Sequence Changes and Predicted Binding in a Minibinder Against a Bacterial Deaminase Domain

The target was a CMP/dCMP-type deaminase domain-containing protein from Pseudomonadota.

Target sequence: MFMEIAHIVAKRSTCMRLNVGAVIVQDRRIVSIGYNGAPAGAPHCAGNDCPGKHYCQETIHAEENALRHLPAGLRRVNNQVVDLDLYVTDSPCAACFDKIKDHGGVRRIFFANPYRITNHLVSKRIGIYRVTPAGYIVDWSTKELVDVET

Starting binder sequence: QETLPEALERVLDAAPRADSADSRIVQFLVYIQRLVARHPDFSPEELLRRADAALAEFRRRRGPELGPEAPEVFDLAREIVKVLIRYAEAQ

The predicted pose of the binder on its target:
Amino acid sequence: MFMEIAHIVAKRSTCMRLNVGAVIVQDRRIVSIGYNGAPAGAPHCAGNDCPGKHYCQETIHAEENALRHLPAGLRRVNNQVVDLDLYVTDSPCAACFDKIKDHGGVRRIFFANPYRITNHLVSKRIGIYRVTPAGYIVDWSTKELVDVET
Amino acid sequence: QETLPEALERVLDAAPRADSADSRIVQFLVYIQRLVARHPDFSPEELLRRADAALAEFRRRRGPELGPEAPEVFDLAREIVKVLIRYAEAQ
């Protein structure tokens, strides 16, 4: 369910290189969405040459946007938001994974498509899973199928 | 015990915390998720009818403040609602 919603969210992205959607869930409820796009107030990428040939510095990643848009009033333990599940269409890059870890509230990451290098997706505190096209869940640390609540 | 009409009013009246139209839709989606959870007895068609009514009210009250992206935000919200309803039926 939530991965399908992340793909729907990805449709709002105007990035010419990659359309990424993200959904954040707490207690089986959607609490934020995000897609990769131009910073607030900047022009959309559609119909323009891509700025920056090697690095798109003009867009913000879906994962970061979803974290930025988390509302007030989420459940907390010791003044920290807890038990967030992140669903993202493409695996986080190293910089985004660092931001996810630094937030502290994300307990599980589900991604559909391995994107480029995934060797950095290792954590003792965050469960990392791939959702296959058939809907199976793969534990990314063991590469084994698992039966986890989504 | 909060009723669904009271929950909708609270969501419609809630001050926005984020500055994007997408973050405001999250509050509406929280309401729809409650509607779906509380009414396993409703058909998918009845759930969609009630969700469309709530979305129309949200659009009427909050649409002007969402700016020129409002139509796209409402289309996104409705696509997500259809997924929530379909998944609830499969349960």
């Amino acid at each position: 369910m939530f991965m399908e919603i992340a793909h729907i969210v990805a449709k709002r992205s105007t990035c010419m290189r990659l359309n990424v959607g993200a959904v954040i869930v707490q207690d089986r409820r959607i609490v934020s969405i995000g897609y990769n796009g131009a910073p607030a107030g900047a022009p959309h990428c559609a119909g323009n040459d891509c700025p920056g040939k090697h690095y798109c510095q003009e867009t913000i990643h879906a994962e970061e946007n979803a974290l930025r848009h988390l509302p007030a009033g989420l459940r907390r333990v010791n003044n920290q938001v807890v038990d967030l599940d992140l669903y993202v269409t493409d695996s986080p890059c190293a910089a985004c994974f660092d931001k996810i870890k630094d937030h502290g509230g994300v307990r599980r990451i589900f991604f559909a498509n391995p994107y480029r290098i995934t060797n950095h997706l290792v954590s003792k505190r965050i469960g990392i899973y791939r959702v296959t096209p058939a809907g199976y869940i793969v534990d990314w640390s063991t590469k084994e199928l698992v039966d986890v609540e989504t | 015990q909060e009723t669904l009409p009271e929950a909708l009013e609270r969501v419609l009246d809630a001050a926005p915390r984020a500055d994007s139209a997408d973050s405001r839709i999250v509050q509406f989606l929280v309401y729809i998720q409650r509607l779906v959870a509380r009414h396993p007895d409703f058909s998918p068609e009845e759930l969609l009818r009630r969700a469309d009514a709530a979305l129309a009210e949200f659009r009427r009250r909050r649409g002007p403040e969402l700016g020129p992206e409002a139509p796209e935000v409402f289309d996104l919200a409705r696509e997500i609602v259809k997924v929530l309803i379909r998944y609830a039926e499969a349960q």

Every structure and every binding outcome described below was computed from a modelled interface; none was measured.

1. The E79P, R86E mutant was predicted to underperform the starting design, the first reference, by a wide margin. Both residues sat in the binder's helix 4. Glu79 had packed on the target's Ile8 and formed a salt bridge with its Lys11; Pro79 kept only the packing. Arg86 had formed a salt bridge with the target's Glu4, whereas Glu86 made no steady contact. The loss of two charge pairs probably contributed, although the two mutations could not be separated. The reference was unchanged.

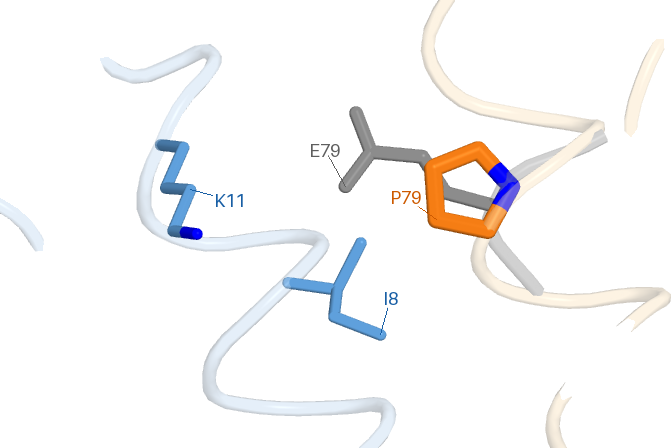
Close-up of E79P, with the old side chain in gray, the new one in orange and the target's Ile8 and Lys11 in blue. The close-ups each come from a single predicted structure, whose polar contacts are dashed; the text follows the consensus of the predictions, so the two can differ.

2. The mutant carrying R34E and L66F was classified, by prediction, as affinity-enhancing. Arg34, in helix 2 of the binder, had lain close to the target's Arg29, a pairing of like charges; Glu34 formed a salt bridge with that same residue. Position 66, in a loop, had no steady target contact before or after. Elsewhere, the binder's Ser20 gained a hydrogen bond to His69 of the target, and Val26 gained packing on Ile33. Replacing repulsion with attraction at Arg29 was a plausible reason for the gain, but L66F was never tested apart from it. Both mutations were carried into the new reference.

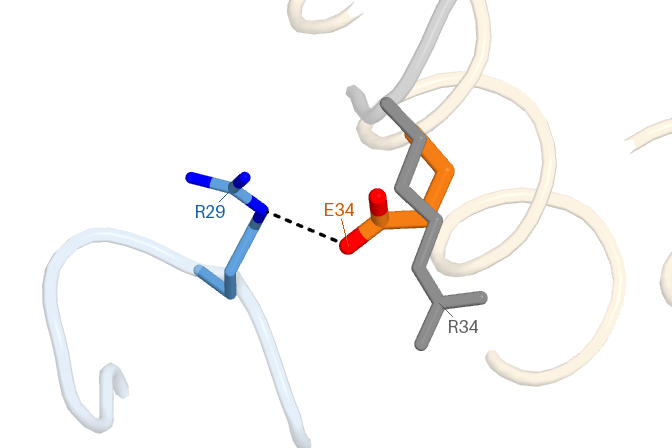
Close-up of R34E beside the target's Arg29.

3. The modelled complex suggested that D22V and Q27L, versus the reference, tightened binding to the target. Both positions lay in helix 2. Asp22 had packed on the target's Ile33 and Tyr35; Val22 kept these contacts and added His69. Gln27 had made no steady contact, and Leu27 came only marginally within reach of the target's Pro71. Nearby, Val26 gained packing on Pro71 but gave up Val31 and Ile33, while Glu69 in helix 4 lost its salt bridge with Arg12. An uncharged, nonpolar side chain probably suited the surface around Ile33 better than aspartate did, though the share owed to Q27L remained unknown. Both mutations joined the reference.

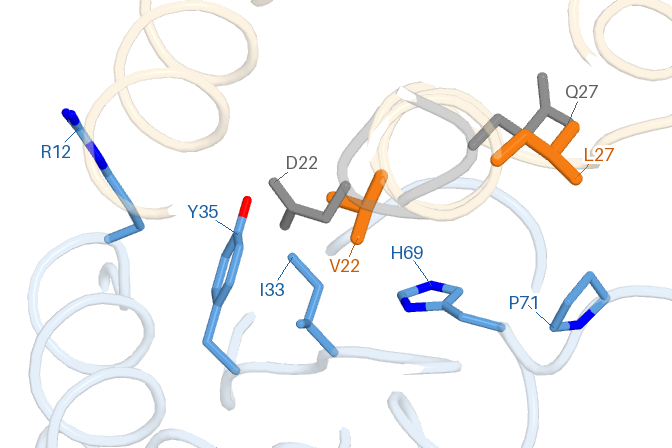
Close-up of D22V and Q27L, with the target's Arg12, Ile33, Tyr35, His69 and Pro71.

4. The mutant with V30I and Q33M probably bound the target much worse than the reference, according to the prediction. Both residues were in helix 2. Position 30 made only a slight contact with the target's Ile30, whether valine or isoleucine. Gln33 had packed on Arg29 and Ile30 and formed a hydrogen bond to the backbone of Ile30; Met33 preserved the packing but not the hydrogen bond. Val22 also lost Tyr35, and Val26 exchanged Pro71 for Val31. The missing hydrogen bond was a likely factor, since methionine's side chain is a poor substitute for an amide. The reference stood.

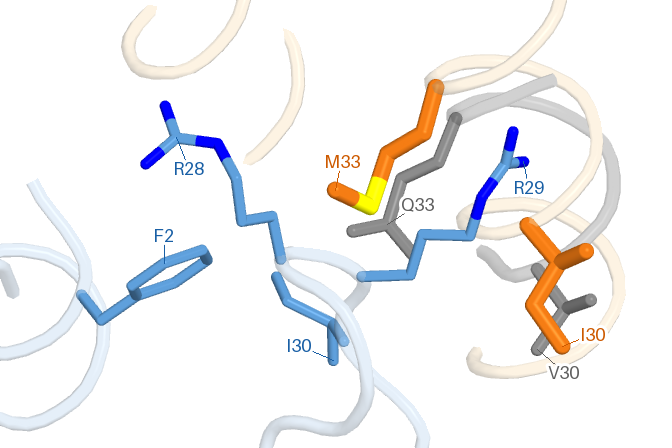
Close-up of V30I and Q33M, with the target's Phe2, Arg28, Arg29 and Ile30.

5. Computationally, the binder carrying V22P and V26K bound unfavorably compared with the reference. In helix 2, Val22 had packed on the target's Ile33, Tyr35 and His69, of which Pro22 retained only Tyr35. Val26 had packed on Ser32 and Pro71; Lys26 packed on Val31 and Ser32 and formed a hydrogen bond to the backbone of His69. In helix 4, Glu69 and Glu72 gained salt bridges with Arg12, and Glu79 gained one with Lys11, while Leu76 lost Val9. The new polar contacts evidently did not compensate, perhaps because nonpolar packing at position 22 had shrunk. Neither mutation was kept.

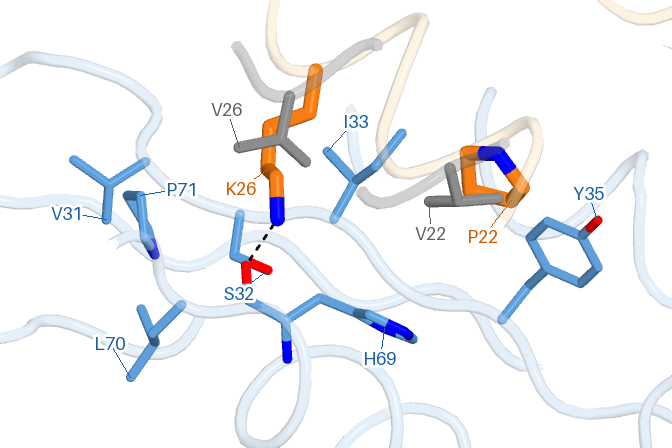
Close-up of V22P and V26K, with the target's Val31, Ser32, Ile33, Tyr35, His69, Leu70 and Pro71.

6. The E34L and L76F mutations, taken together, were predicted to hurt binding. Glu34, in helix 2, had held a salt bridge with the target's Arg29; Leu34 made only slight contact with it. Leu76, in helix 4, had packed on Ile8, Val9 and Arg12, and Phe76 kept all three while adding Ile33. The loss of charge pairing at Arg29 was the more visible deficit, but a poor fit of the larger aromatic ring could not be excluded. The reference was retained.

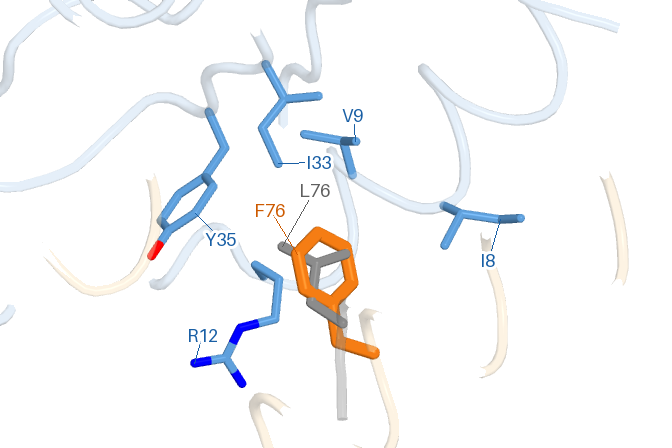
Close-up of L76F, with the target's Ile8, Val9, Arg12, Ile33 and Tyr35.

7. The mutant with P16A and D75E was predicted to outperform the reference. Position 16, in helix 1, had no steady contact with the target as either proline or alanine. Position 75, in helix 4, lay at the margin of the target's Arg12, and glutamate reached it no more firmly than aspartate had. The listed contacts therefore did not explain the improvement, and neither mutation could be credited alone. Both entered the reference.

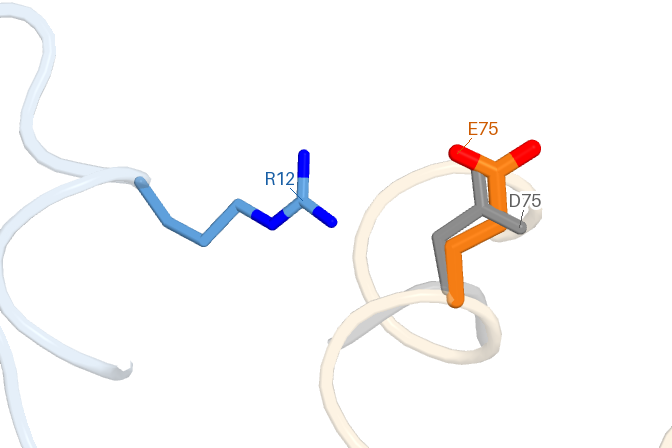
Close-up of D75E near the target's Arg12.

8. The mutant carrying L27Y and I80R was classified, by prediction, as strongly affinity-reducing. Leu27, in helix 2, had made slight contact with the target's Pro71, and Ile80, in helix 4, had packed on Ile5. The model settled on no reliable placement for the mutant, so contacts for Tyr27 and Arg80 could not be read. Putting a charged arginine where isoleucine had met a nonpolar residue was a possible cause, with the effect of L27Y unresolved. The reference remained as before.

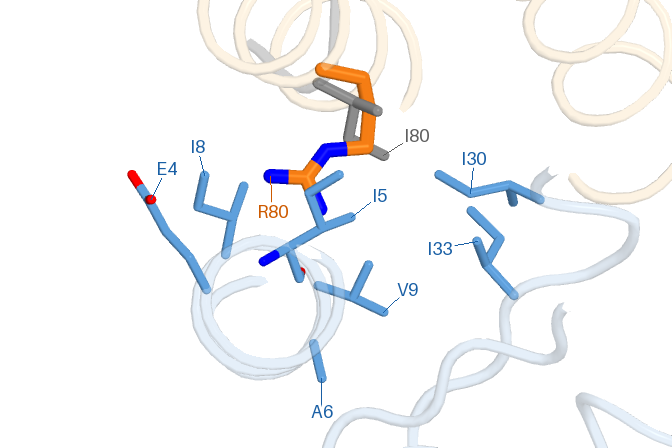
Close-up of I80R, the mutant laid onto the earlier design's pose, with the target's Glu4, Ile5, Ala6, Ile8, Val9, Ile30 and Ile33.

9. The modelled complex suggested that S20R and V22Q, versus the reference, loosened binding to the target. Ser20, in a loop, had only grazed the target's His69; Arg20 packed on Ala40 and His69 but came close to Arg68, another positive charge. In helix 2, Gln22 kept Val22's packing on Tyr35 and His69 and added a hydrogen bond to the backbone of Tyr35, but lost Ile33. Glu79 gained a salt bridge with Lys11, while Val26 lost Pro71 and Leu76 lost Val9. Like charges near Arg68 and weaker nonpolar packing may both have counted. The mutations were set aside.

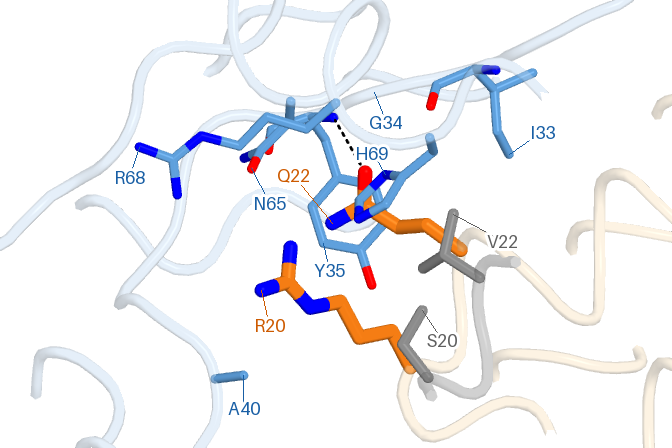
Close-up of S20R and V22Q, with the target's Ile33, Gly34, Tyr35, Ala40, Asn65, Arg68 and His69.

10. The mutant with Q33N and E69R probably bound the target far worse than the reference, as predicted. In helix 2, Gln33 had packed on Arg29 and Ile30 and made its hydrogen bond to the backbone of Ile30; Asn33 retained only the packing on Arg29. In helix 4, Glu69 had made no steady contact, whereas Arg69 packed on the target's His44. Ser20 gained a hydrogen bond to His69, and Leu84 gained packing on Ile5. Asparagine carries the same amide on a shorter side chain, which could explain the lost contacts with Ile30, but E69R may also have contributed. The reference did not change.

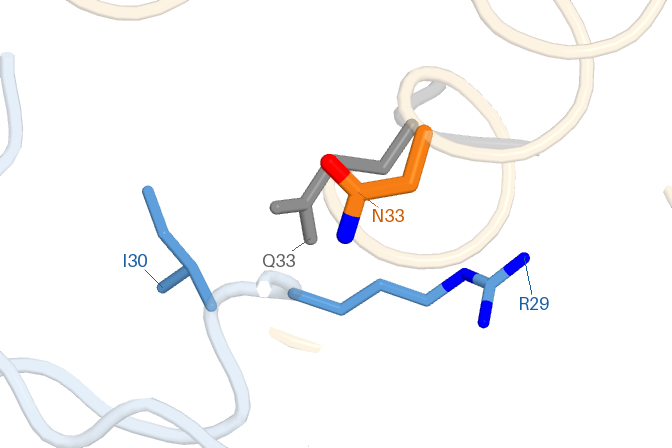
Close-up of Q33N, with the target's Arg29 and Ile30.

11. Computationally, the binder carrying V26Y and Y87V bound much less favorably than the reference. Val26, in helix 2, had packed on Ser32 and Pro71; Tyr26 packed on Val31 instead. Tyr87, in helix 4, had packed on Met1 and formed a hydrogen bond to Glu4, and Val87 kept only Met1. Salt bridges appeared from Glu69 to Arg12 and from Glu79 to Lys11, Ile80 gained Ile8, and Leu76 lost Val9. The bulk of Tyr26 and the loss of the hydroxyl at position 87 were both plausible causes. Neither mutation was adopted.

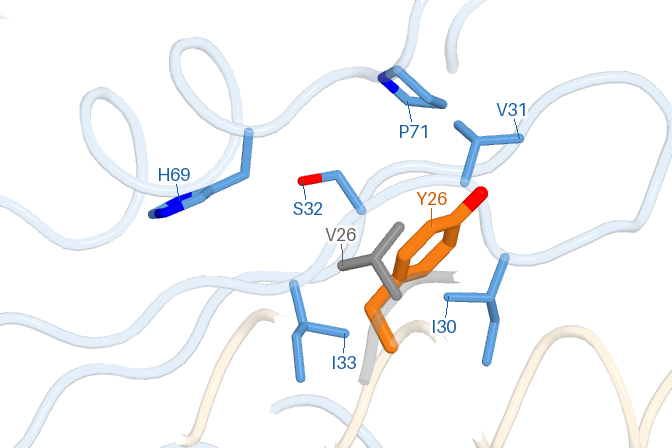
Close-up of V26Y, with the target's Ile30, Val31, Ser32, Ile33, His69 and Pro71.

12. The L84K and R86K mutations, both in helix 4, were predicted to hurt binding severely. Lys84 still packed on the target's Met1, as Leu84 had, and Lys86 still formed the salt bridge with Glu4 that Arg86 had made. The contacts alone thus did not account for the size of the loss. One possibility was the cost of placing a charge against nonpolar Met1. The reference was kept.

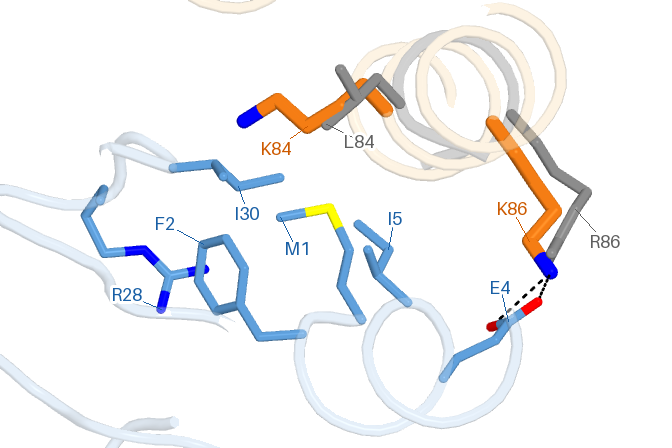
Close-up of L84K and R86K, with the target's Met1, Phe2, Glu4, Ile5, Arg28 and Ile30.

13. The mutant with I25V and E69D was predicted to parallel the reference. Position 25, in helix 2, made slight contact with the target's Ile33 as either residue, and position 69, in helix 4, made no steady contact as either acid. Both mutations preserved the character of the side chain, consistent with the small effect. The reference was not replaced.

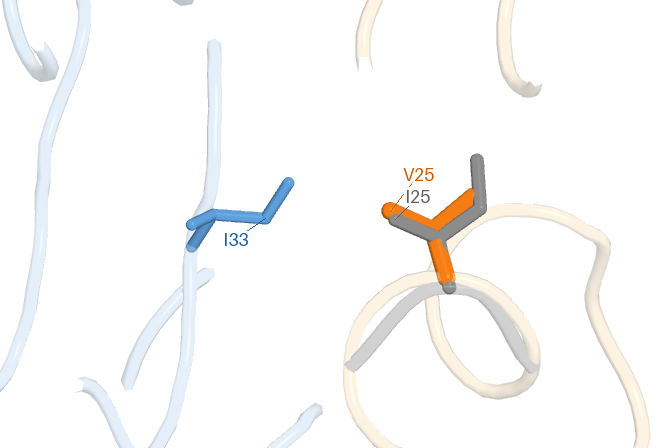
Close-up of I25V near the target's Ile33.

14. The mutant carrying P71D and A77K, both in the binder's helix 4, was classified, by prediction, as affinity-neutral. Neither position touched the target steadily before or after mutation, which fitted the result. Some contacts shifted elsewhere: Ser20 gained a hydrogen bond to His69, Glu79 a salt bridge with Lys11 and Ile80 packing on Ile8, while Leu76 lost Val9. The reference again stood.

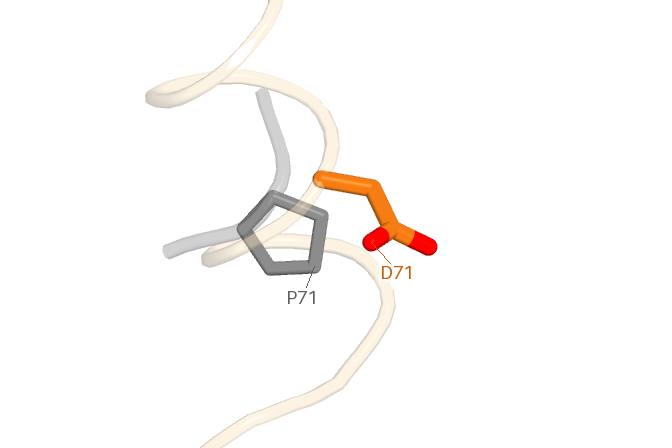
Close-up of the binder mutation P71D, the old binder laid onto the new pose, with no target residue close enough to be drawn.

15. The modelled complex suggested that V22Y and V83T, versus the reference, loosened binding to the target. In helix 2, Tyr22 kept Val22's packing on Ile33, Tyr35 and His69, added Gly34 and Asn65, and formed hydrogen bonds to Asn65 and to the backbone of Tyr35. In helix 4, Thr83 kept Val83's packing on Glu4 and Ile5 and added Ile8, while Leu84 gained Ile5. The contacts, more numerous than before, did not explain the loss. The reference was left in place.

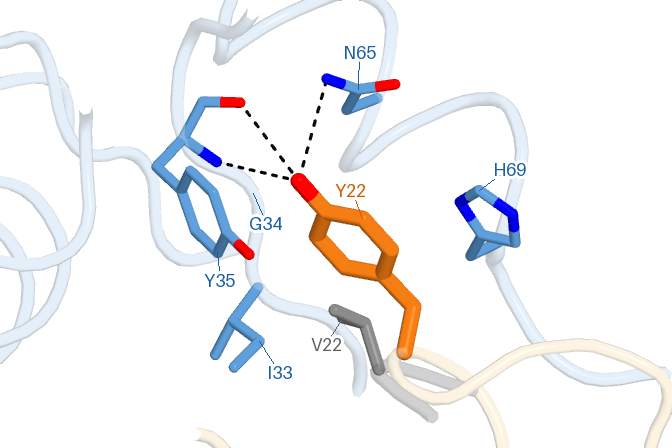
Close-up of V22Y, with the target's Ile33, Gly34, Tyr35, Asn65 and His69.

The best design was therefore the one reached with P16A and D75E, which also carried R34E, L66F, D22V and Q27L. It was predicted to bind far better than the starting design.

Final binder sequence: QETLPEALERVLDAAARADSAVSRIVLFLVYIQELVARHPDFSPEELLRRADAALAEFRRRRGPEFGPEAPEVFELAREIVKVLIRYAEAQ

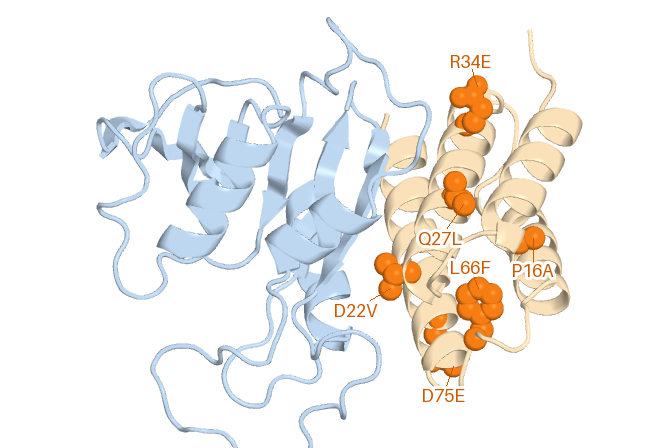
The whole final complex, with the target in pale blue, the binder in pale orange and the side chains that differ from the start as orange spheres.

Taken together, the predictions favored a binder that met this target with two helices. In helix 2, position 34 called for a negative charge opposite the target's Arg29: arginine and leucine both belonged to the weaker designs. Position 33 favored glutamine, which combined packing with a hydrogen bond to the backbone of Ile30; neither methionine nor asparagine preserved that combination. At positions 22 and 26, valine was favored beside Ile33, Tyr35 and His69, and beside Ser32 and Pro71, respectively. Proline, glutamine and tyrosine at 22, and lysine and tyrosine at 26, all appeared in mutants predicted to be weaker, even where they added contacts.

In helix 4, the predictions favored keeping the nonpolar residues Leu76, Ile80, Val83 and Leu84 against Ile8, Val9, Ile5 and Met1, Arg86 paired with Glu4, and Tyr87 against Met1 and Glu4. Glu79 was also worth keeping for its salt bridges, although its partner varied between Lys11 and Arg12. These helix 4 lessons remain tentative, because every substitution there was tested alongside another. The clearest things to avoid were positive charge near Arg29, and probably near Arg68, and charged side chains in the nonpolar patches. Positions without steady contact, such as 71 and 77, tolerated change, but the unexplained gain with P16A and D75E showed that contacts did not tell the whole story.